# Fitting a minibinder to a bacterial DM2 domain

A surface that mixes aromatic rings with lysines and arginines poses an awkward chemical problem: a binder has to cover the greasy patches without stranding the charges beside them. This site, on a bacterial DM2 domain-containing protein, was such a surface. The starting minibinder had 75 residues and met it mainly with three strands and its second helix.

Target sequence: MTTTPKKKNSAFMRPVQVSETLAEIVGAGPMPRTEVTKKLWDYIKKHKLQDPKNKRNINPDAKLAKALGSPQPIDMFKMTSKISQHLKEPTAAPAR

Starting binder: QYFYSIEEAAEYIAERMKRIAGSDDVEFVYDKDTGTVTFFYEDGNEVEIFGFDAELVDDKLIKSFLEFFRREVNQ

Backbone model:
């Protein structure tokens, strides 16, 4: 059952829900955030979405553009920051 | 400044992120099998990730990312 020893905060390793749009790229959740990273970069490399002159810049395809909210080229720091917005803790339902 | 491994570079990045954020709620995971590194940052009750292809980690990336992170934290 135990996957990898955690360093500090077990919340970082807990599986998260993945939005429908992001799931078309990384697959349906729940999954740990590290798995999201792995699947995202696997997708980017498979579909050759990196700018060959600057591998830090990403040229989204239609599916990734939908998840990012824009078809415009984006640097990878901003890309991964936006991807975080598609990850939600499994519902610890508010009392309503 | 010079790193012998991705893990050592990631440790440096995470330590600098902690200084920038004023918080110990920063962690990283380097997955050698897939060649990816994920940085975690908790801001209040939200966890943000910054995930990179490990092949892209060099001195230029480190500097650029830390400048980006500083701007994000100061917003």
């Amino acid at each position: 059952m135990t996957t990898t020893p955690k360093k500090k905060n077990s919340a970082f390793m807990r599986p998260v829900q993945v939005s429908e749009t992001l799931a078309e790229i990384v697959g349906a959740g729940p999954m740990p955030r590290t798995e999201v990273t792995k699947k995202l970069w696997d997708y980017i490399k498979k579909h050759k979405l990196q700018d060959p002159k600057n591998k830090r810049n990403i040229n989204p395809d239609a599916k990734l553009a939908k998840a990012l909210g824009s078809p415009q080229p984006i640097d990878m720091f901003k890309m991964t920051s936006k991807i975080s917005q598609h990850l939600k803790e499994p519902t610890a339902a508010p009392a309503r | 400044q010079y790193f012998y491994s991705i893990e050592e570079a990631a440790e440096y990045i995470a330590e600098r992120m902690k200084r920038i954020a004023g918080s110990d709620d920063v962690e990283f995971v380097y997955d050698k099998d897939t060649g990816t590194v994920t940085f975690f940052y908790e801001d209040g009750n939200e966890v943000e990730i910054f995930g990179f292809d490990a092949e892209l980690v060099d001195d230029k990336l480190i500097k650029s990312f830390l400048e980006f992170f500083r701007r994000e934290v100061n917003q």

All structures and outcomes here were computed, not measured, and real binding may differ. At each step, a script made one or two swaps in the working design, the best binder so far, and the variant was compared with it.

Step 1. In this model, G51R/F52W appeared to leave the binder far worse at binding the target. On the binder's third strand, Gly51 had grazed the target's Trp41 and Thr80, while Phe52 lay against its Met76 and Phe77. The variant had no reliable placement. Enlarging both neighbours may have crowded the interface, but neither swap could be blamed alone.

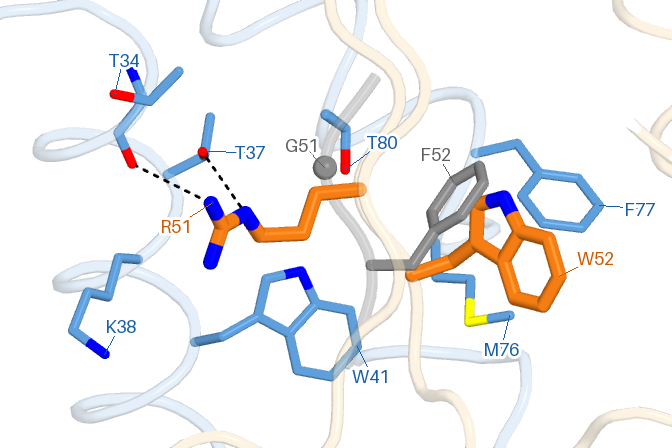
G51R/F52W near the target's Trp41, Met76, Phe77 and Thr80, with old side chains gray, new ones orange and target residues blue. Only one of the repeated predictions is pictured each time, with dashes for its possible hydrogen bonds; the discussion ignores those that don't recur across predictions.

Step 2. The T36D/L56V variant's predicted affinity was far lower than the working design's. The binder's Asp36, on the second strand, still met the target's Trp41, and Val56, in a loop, still reached its Lys55 and Met76. The binder's Leu61 lost touch with Met76. Such small changes hardly explained the drop, though a carboxylate against an aromatic face may have been costly.

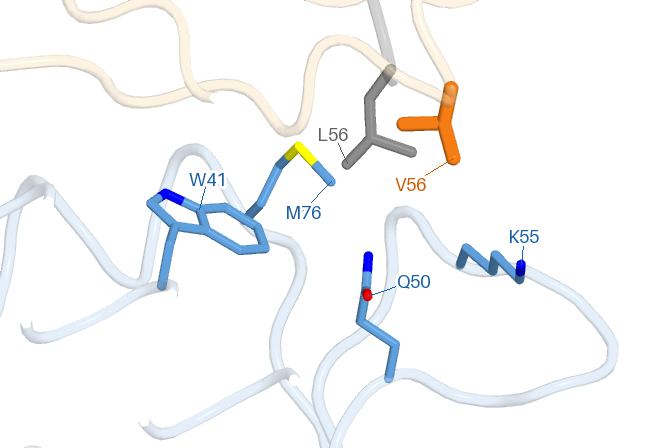
L56V beside the target's Lys55 and Met76.

Step 3. With D31W, the binder was expected to bind less tightly. Asp31, on its first strand, had formed a salt bridge with the target's Lys38. Tryptophan leaned on that lysine and the target's Thr34, and the backbone of binder Gly35 gained a hydrogen bond to target Lys45. Even so, a bulky neutral ring apparently suited the lysine less well than an acid.

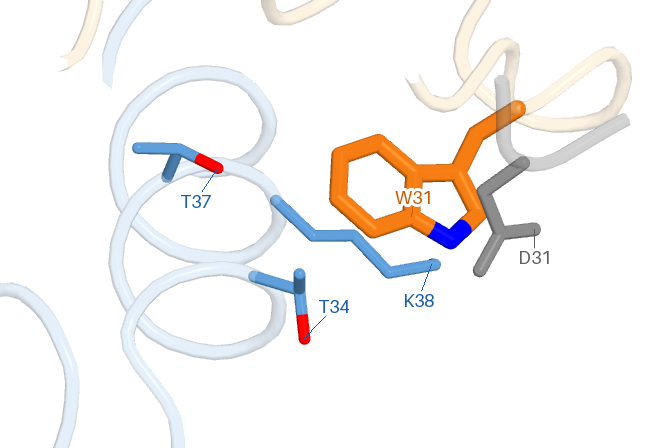
D31W with the target's Thr34, Thr37 and Lys38.

Step 4. S64D appeared to improve the binder's modelled hold on the target. Ser64, on the second helix, had hydrogen-bonded to the target's Arg56. Aspartate settled against that arginine and formed a salt bridge, so the added charge pairing was the likely benefit. This lone swap entered the working design.

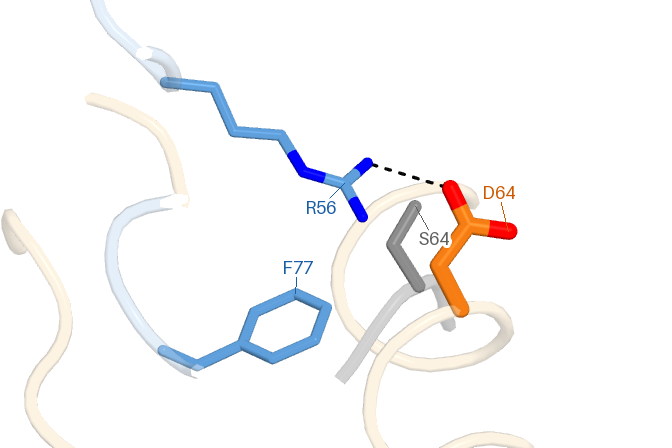
S64D next to the target's Arg56 and Phe77.

Step 5. For T36M/D53A, computed affinity was much lower. The binder's Met36 kept threonine's contact with the target's Trp41. Asp53, on the third strand, had also touched Trp41, while forming a salt bridge with target Lys45 and a hydrogen bond with Gln50. Alanine could make neither bond, and binder Leu61 also lost target Met76. Removing the acid was a plausible cause, although methionine may have contributed.

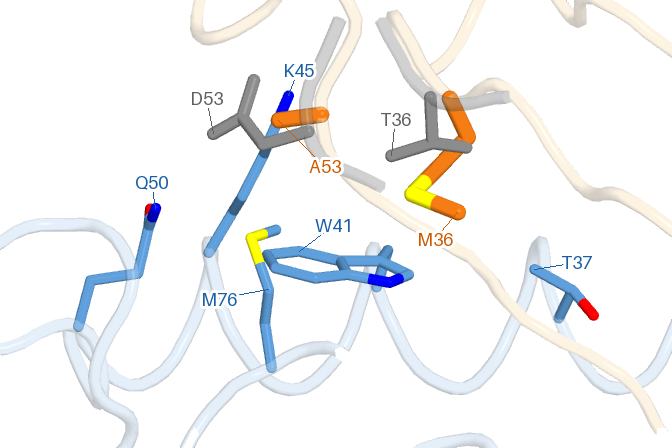
T36M/D53A around the target's Trp41, Lys45, Gln50 and Met76.

Step 6. With D31E/T38N, tighter binding was expected. The binder's Glu31 stayed against the target's Lys38, without the salt bridge. On the second strand, Asn38 still touched target Thr37 but hydrogen-bonded to Trp41, where threonine had bonded to Thr37. The binder's Phe40 and Val47 gained contacts with the target's Thr37 and Ala11, respectively, suggesting a snugger sheet. Both swaps were kept.

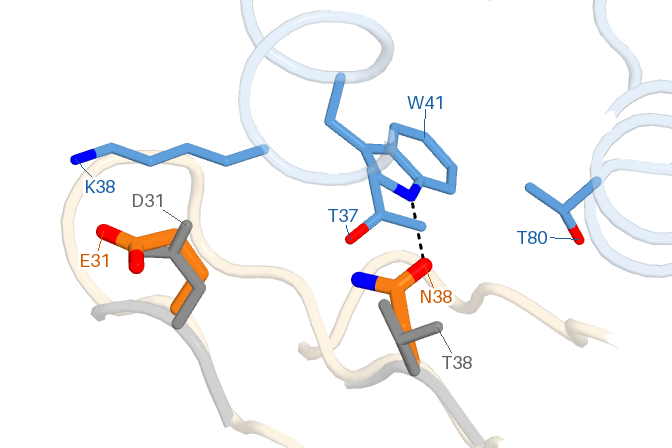
D31E/T38N facing the target's Thr37, Lys38 and Trp41.

Step 7. In the model, F52K/F65W left the binder far worse at binding. Phe52 on the third strand and Phe65 on the second helix had both rested on the target's Phe77, with Phe52 also covering Met76. No dependable complex emerged. A charge at this greasy patch, a larger ring, or both may have spoiled the fit.

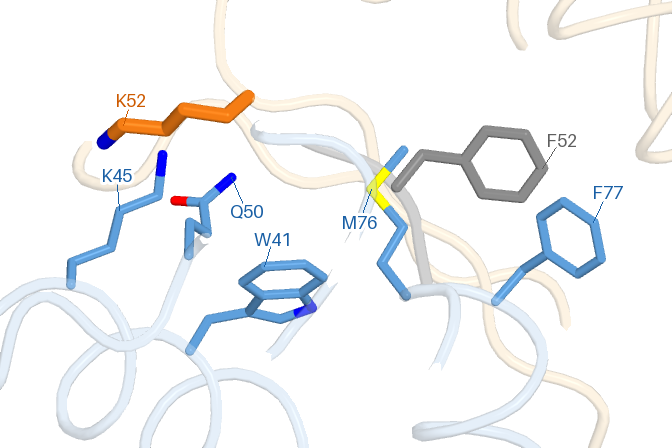
F52K, laid onto the earlier design's pose, near the target's Trp41, Met76 and Phe77.

Step 8. The predicted affinity of E31D/R70E was about the same as the working design's. The binder's Asp31 recovered its salt bridge with target Lys38, and the backbone of binder Thr34 gained a hydrogen bond to target Lys45. Position 70, on the second helix, made no lasting contact either way. Both acids seemed acceptable at 31, hinting that Asn38 had driven the gain in step 6. Neither swap was kept.

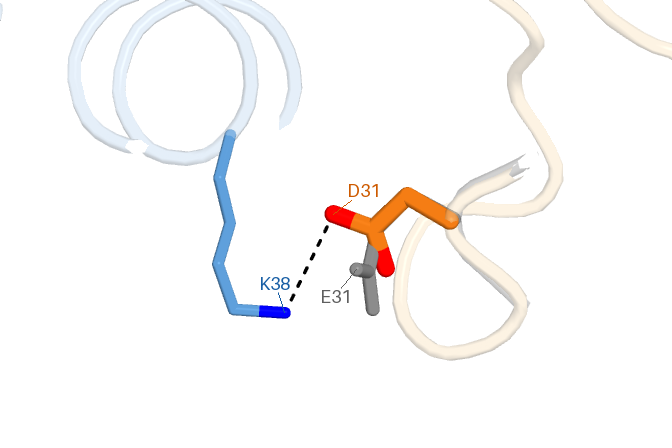
E31D beside the target's Lys38.

Step 9. With E27H/Y41F, the binder was expected to bind more weakly. On its first strand, Glu27 had touched the target's Lys6 and Phe12, whereas histidine reached only Phe12. Binder position 41 stayed clear of the target. Contacts also rearranged farther away, with the binder's Glu31 and Asp33 both losing target Lys38. Dropping an acid near a lysine may have mattered, but it was not tested alone.

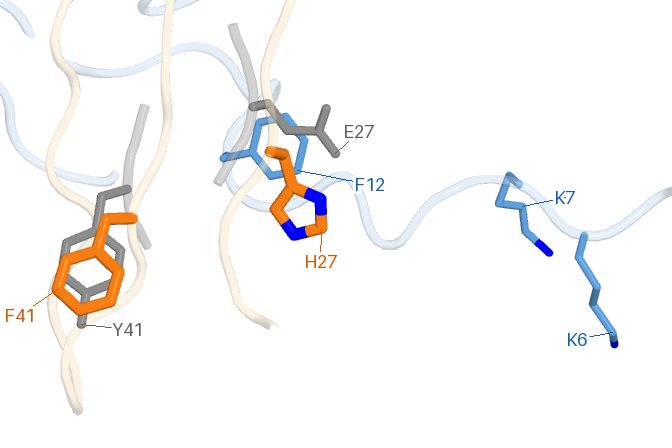
E27H/Y41F, shown with the target's Lys6, Lys7 and Phe12.

Step 10. T34R/N45A appeared to weaken modelled binding. The binder's Thr34, in a loop, had rested against the target's Trp41 and Asp42. Arginine formed a salt bridge with Asp42 but left Trp41 and brought its positive charge close to target Lys38, which lost its bridge to binder Asp33. Repulsion may have outweighed the new pairing. Loop position 45 of the binder had no consistent contact before or after.

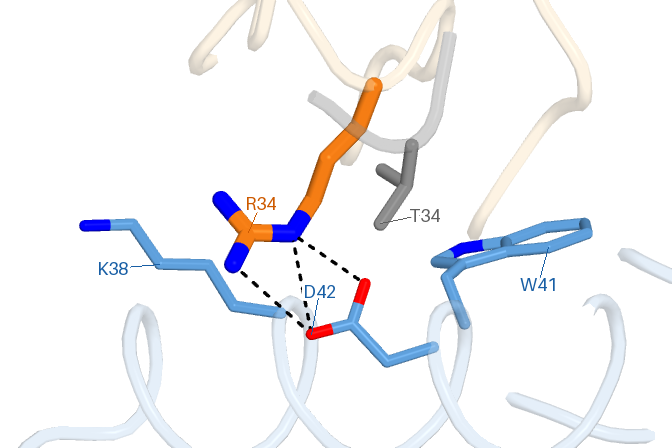
T34R among the target's Lys38, Trp41 and Asp42.

Step 11. The E48T/F52Y variant had a higher predicted affinity. On the third strand, Glu48 had only skimmed the target's Ser81 and Ser84, while the shorter threonine sat against Ser81. The binder's Tyr52 kept a ring on target Phe77 but left Met76, which binder Asp53 now touched. The binder's Ile49 and Leu61 shed contacts, so the gain had no simple explanation. Both swaps joined the working design.

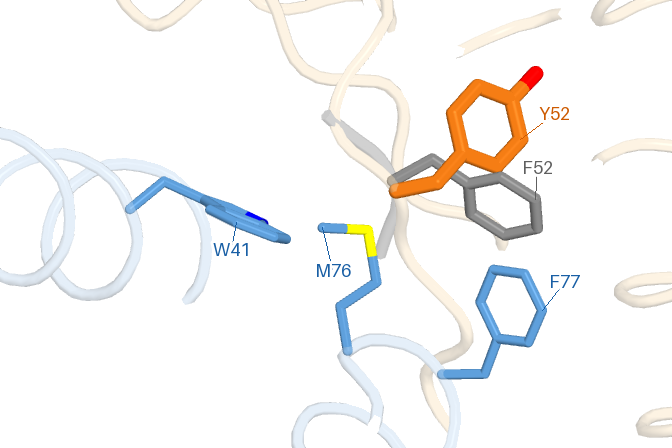
F52Y near the target's Trp41, Met76 and Phe77.

Step 12. With A14L/T34V, the binder was expected to bind about as tightly. Position 14, on its first helix, stayed out of the interface. Binder Val34, similar in shape to threonine, kept the target's Trp41, lost Asp42 and made a backbone hydrogen bond to Lys45, while binder Asp33 lost its bridge to target Lys38. These changes may have cancelled out, and the working design stood.

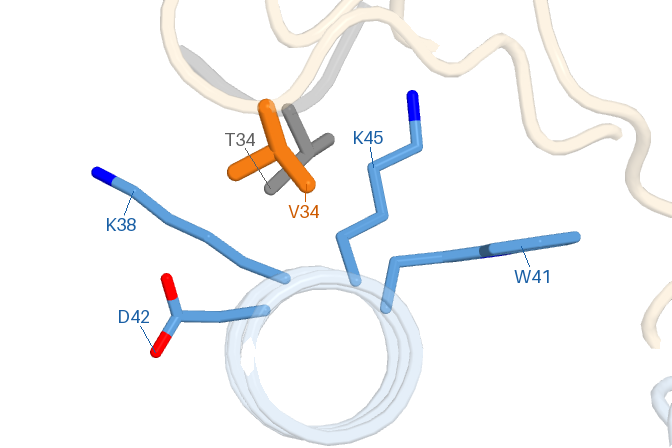
T34V with the target's Lys38, Trp41, Asp42 and Lys45.

Step 13. In this model, L61W/D64E made the binder worse at binding. On its second helix, Trp61 kept leucine's contact with target Phe77 but traded Arg56 for Met76. Glu64 preserved the salt bridge to Arg56 and also reached Phe77. The whole binder shifted, and its Glu31 and Asp33 lost the target's Lys38. The added bulk may have pushed it out of position.

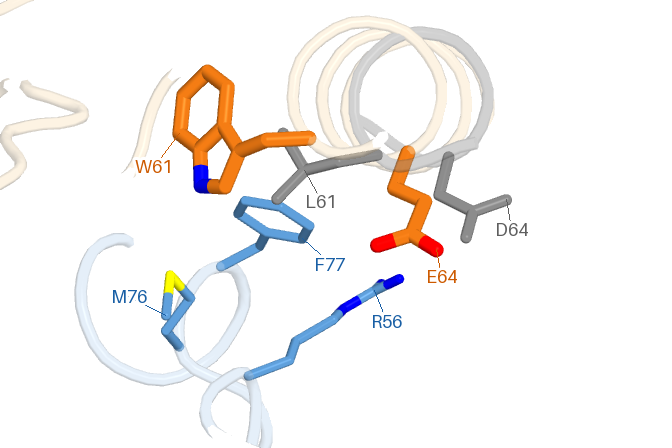
L61W/D64E against the target's Arg56, Met76 and Phe77.

Step 14. Computed affinity for F40M/D53P was far lower. Phe40, on the second strand, had nestled among the target's Phe12, Arg33, Thr34 and Thr37, and methionine retained only Phe12. Binder Pro53 touched the target's Trp41 and Lys45 but lacked aspartate's bonds to Lys45 and Gln50. The binder also moved on the target. Either the missing ring or the missing acid could have been responsible.

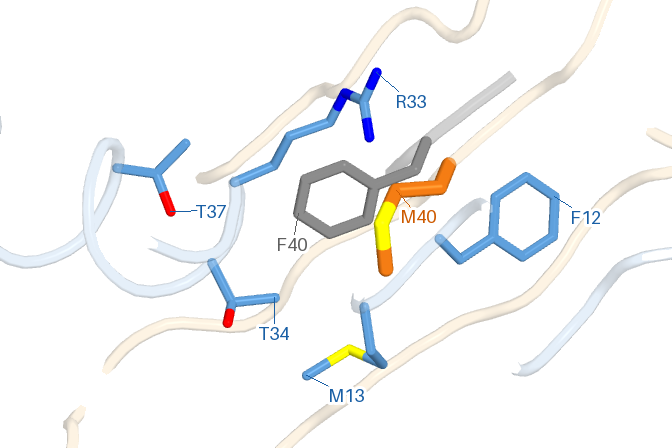
F40M among the target's Phe12, Arg33, Thr34 and Thr37.

Step 15. With I49V/F65V, looser binding was expected. On the third strand, Val49 kept the backbone hydrogen bond with target Ser81 and touched Ser84, but lost isoleucine's contacts with Thr37 and Thr80 and its bond to Ser84. The binder's Val65 still met target Phe77, with less surface to offer. Trimming both side chains probably left the interface less well filled.

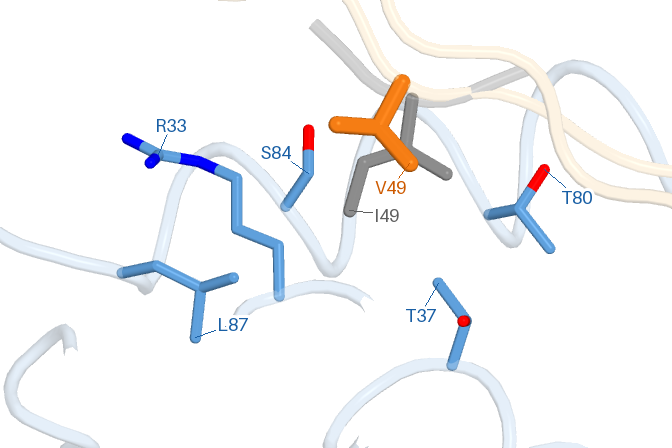
I49V near the target's Thr37, Thr80 and Ser84.

Step 16. T34Y/F65R appeared to leave the binder far poorer at binding in the model. Its Thr34 had lain against the target's Trp41 and Asp42, and its Phe65 against Phe77. The variant could not be placed with any certainty. A large ring in the loop or a charge at the aromatic patch might each have disrupted it.

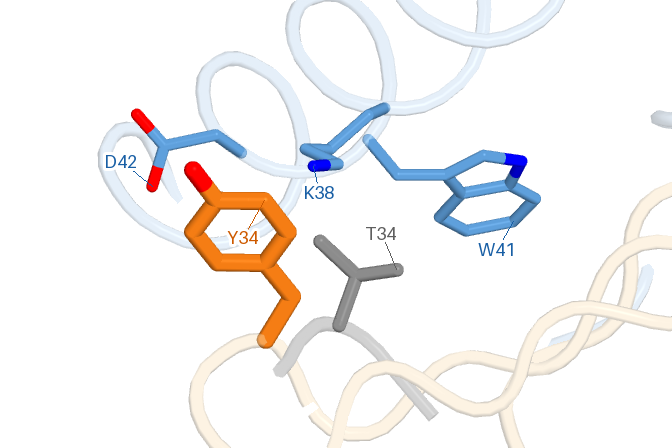
T34Y beside the target's Lys38, Trp41 and Asp42.

Step 17. The I49V/F50K variant's predicted affinity was much lower. The binder's Val49 kept its backbone bonds to the target's Ser81 and Ser84, though it lost Thr80. Next along the strand, Phe50 had pressed against Ser81, which lysine only brushed. Losing that ring may have destabilized the strand, but I49V was never tried alone, so the blame could not be divided.

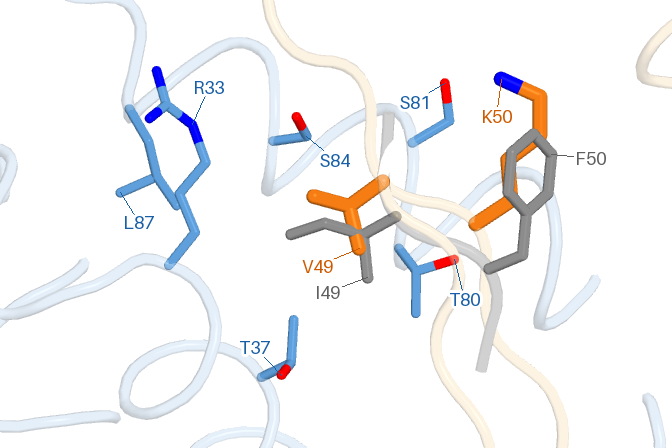
I49V/F50K with the target's Thr37, Thr80, Ser81 and Ser84.

The best design was the one from step 11, carrying D31E/T38N/E48T/F52Y/S64D. It had a confidently modelled interface and was predicted to bind far better than the start.

Final binder: QYFYSIEEAAEYIAERMKRIAGSDDVEFVYEKDTGTVNFFYEDGNEVTIFGYDAELVDDKLIKDFLEFFRREVNQ

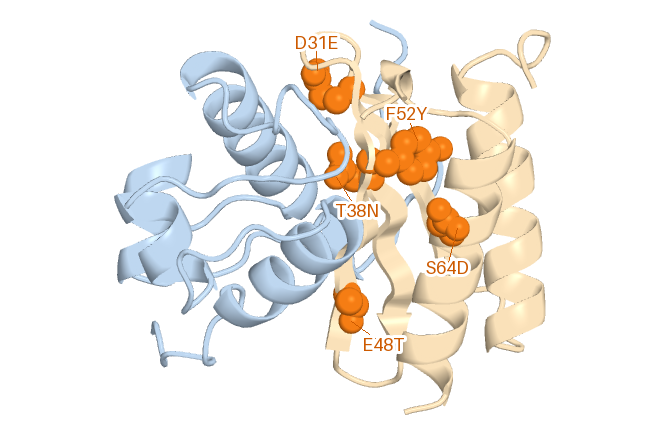
The final complex, with the target pale blue, the binder pale orange and side chains that differ from the start as orange spheres.

For this target, the predictions favored a hydrophobic centre bordered by acids. The binder's Phe40 covered the target's Phe12, Arg33, Thr34 and Thr37, while binder Tyr52, Leu61, Phe65 and Phe68 gathered around target Phe77. Along the third strand, Thr48, Ile49, Phe50 and Gly51 followed the target's Thr80, Ser81 and Ser84, partly through backbone hydrogen bonds. The target's Trp41 was met by compact side chains at binder positions 34 and 36 and a hydrogen bond from Asn38.

Around the rim, the predictions favored binder Asp64 opposite target Arg56, Asp53 opposite Lys45 and Gln50, and either acid at 31 opposite Lys38. They disfavored tryptophan at binder position 31 and variants that removed Asp53, shrank the central hydrophobic side chains, enlarged positions 34, 51 or 61, or placed positive charge at 34, 50, 51, 52 or 65. Most of those warnings came from paired swaps, so they are less certain for any single position.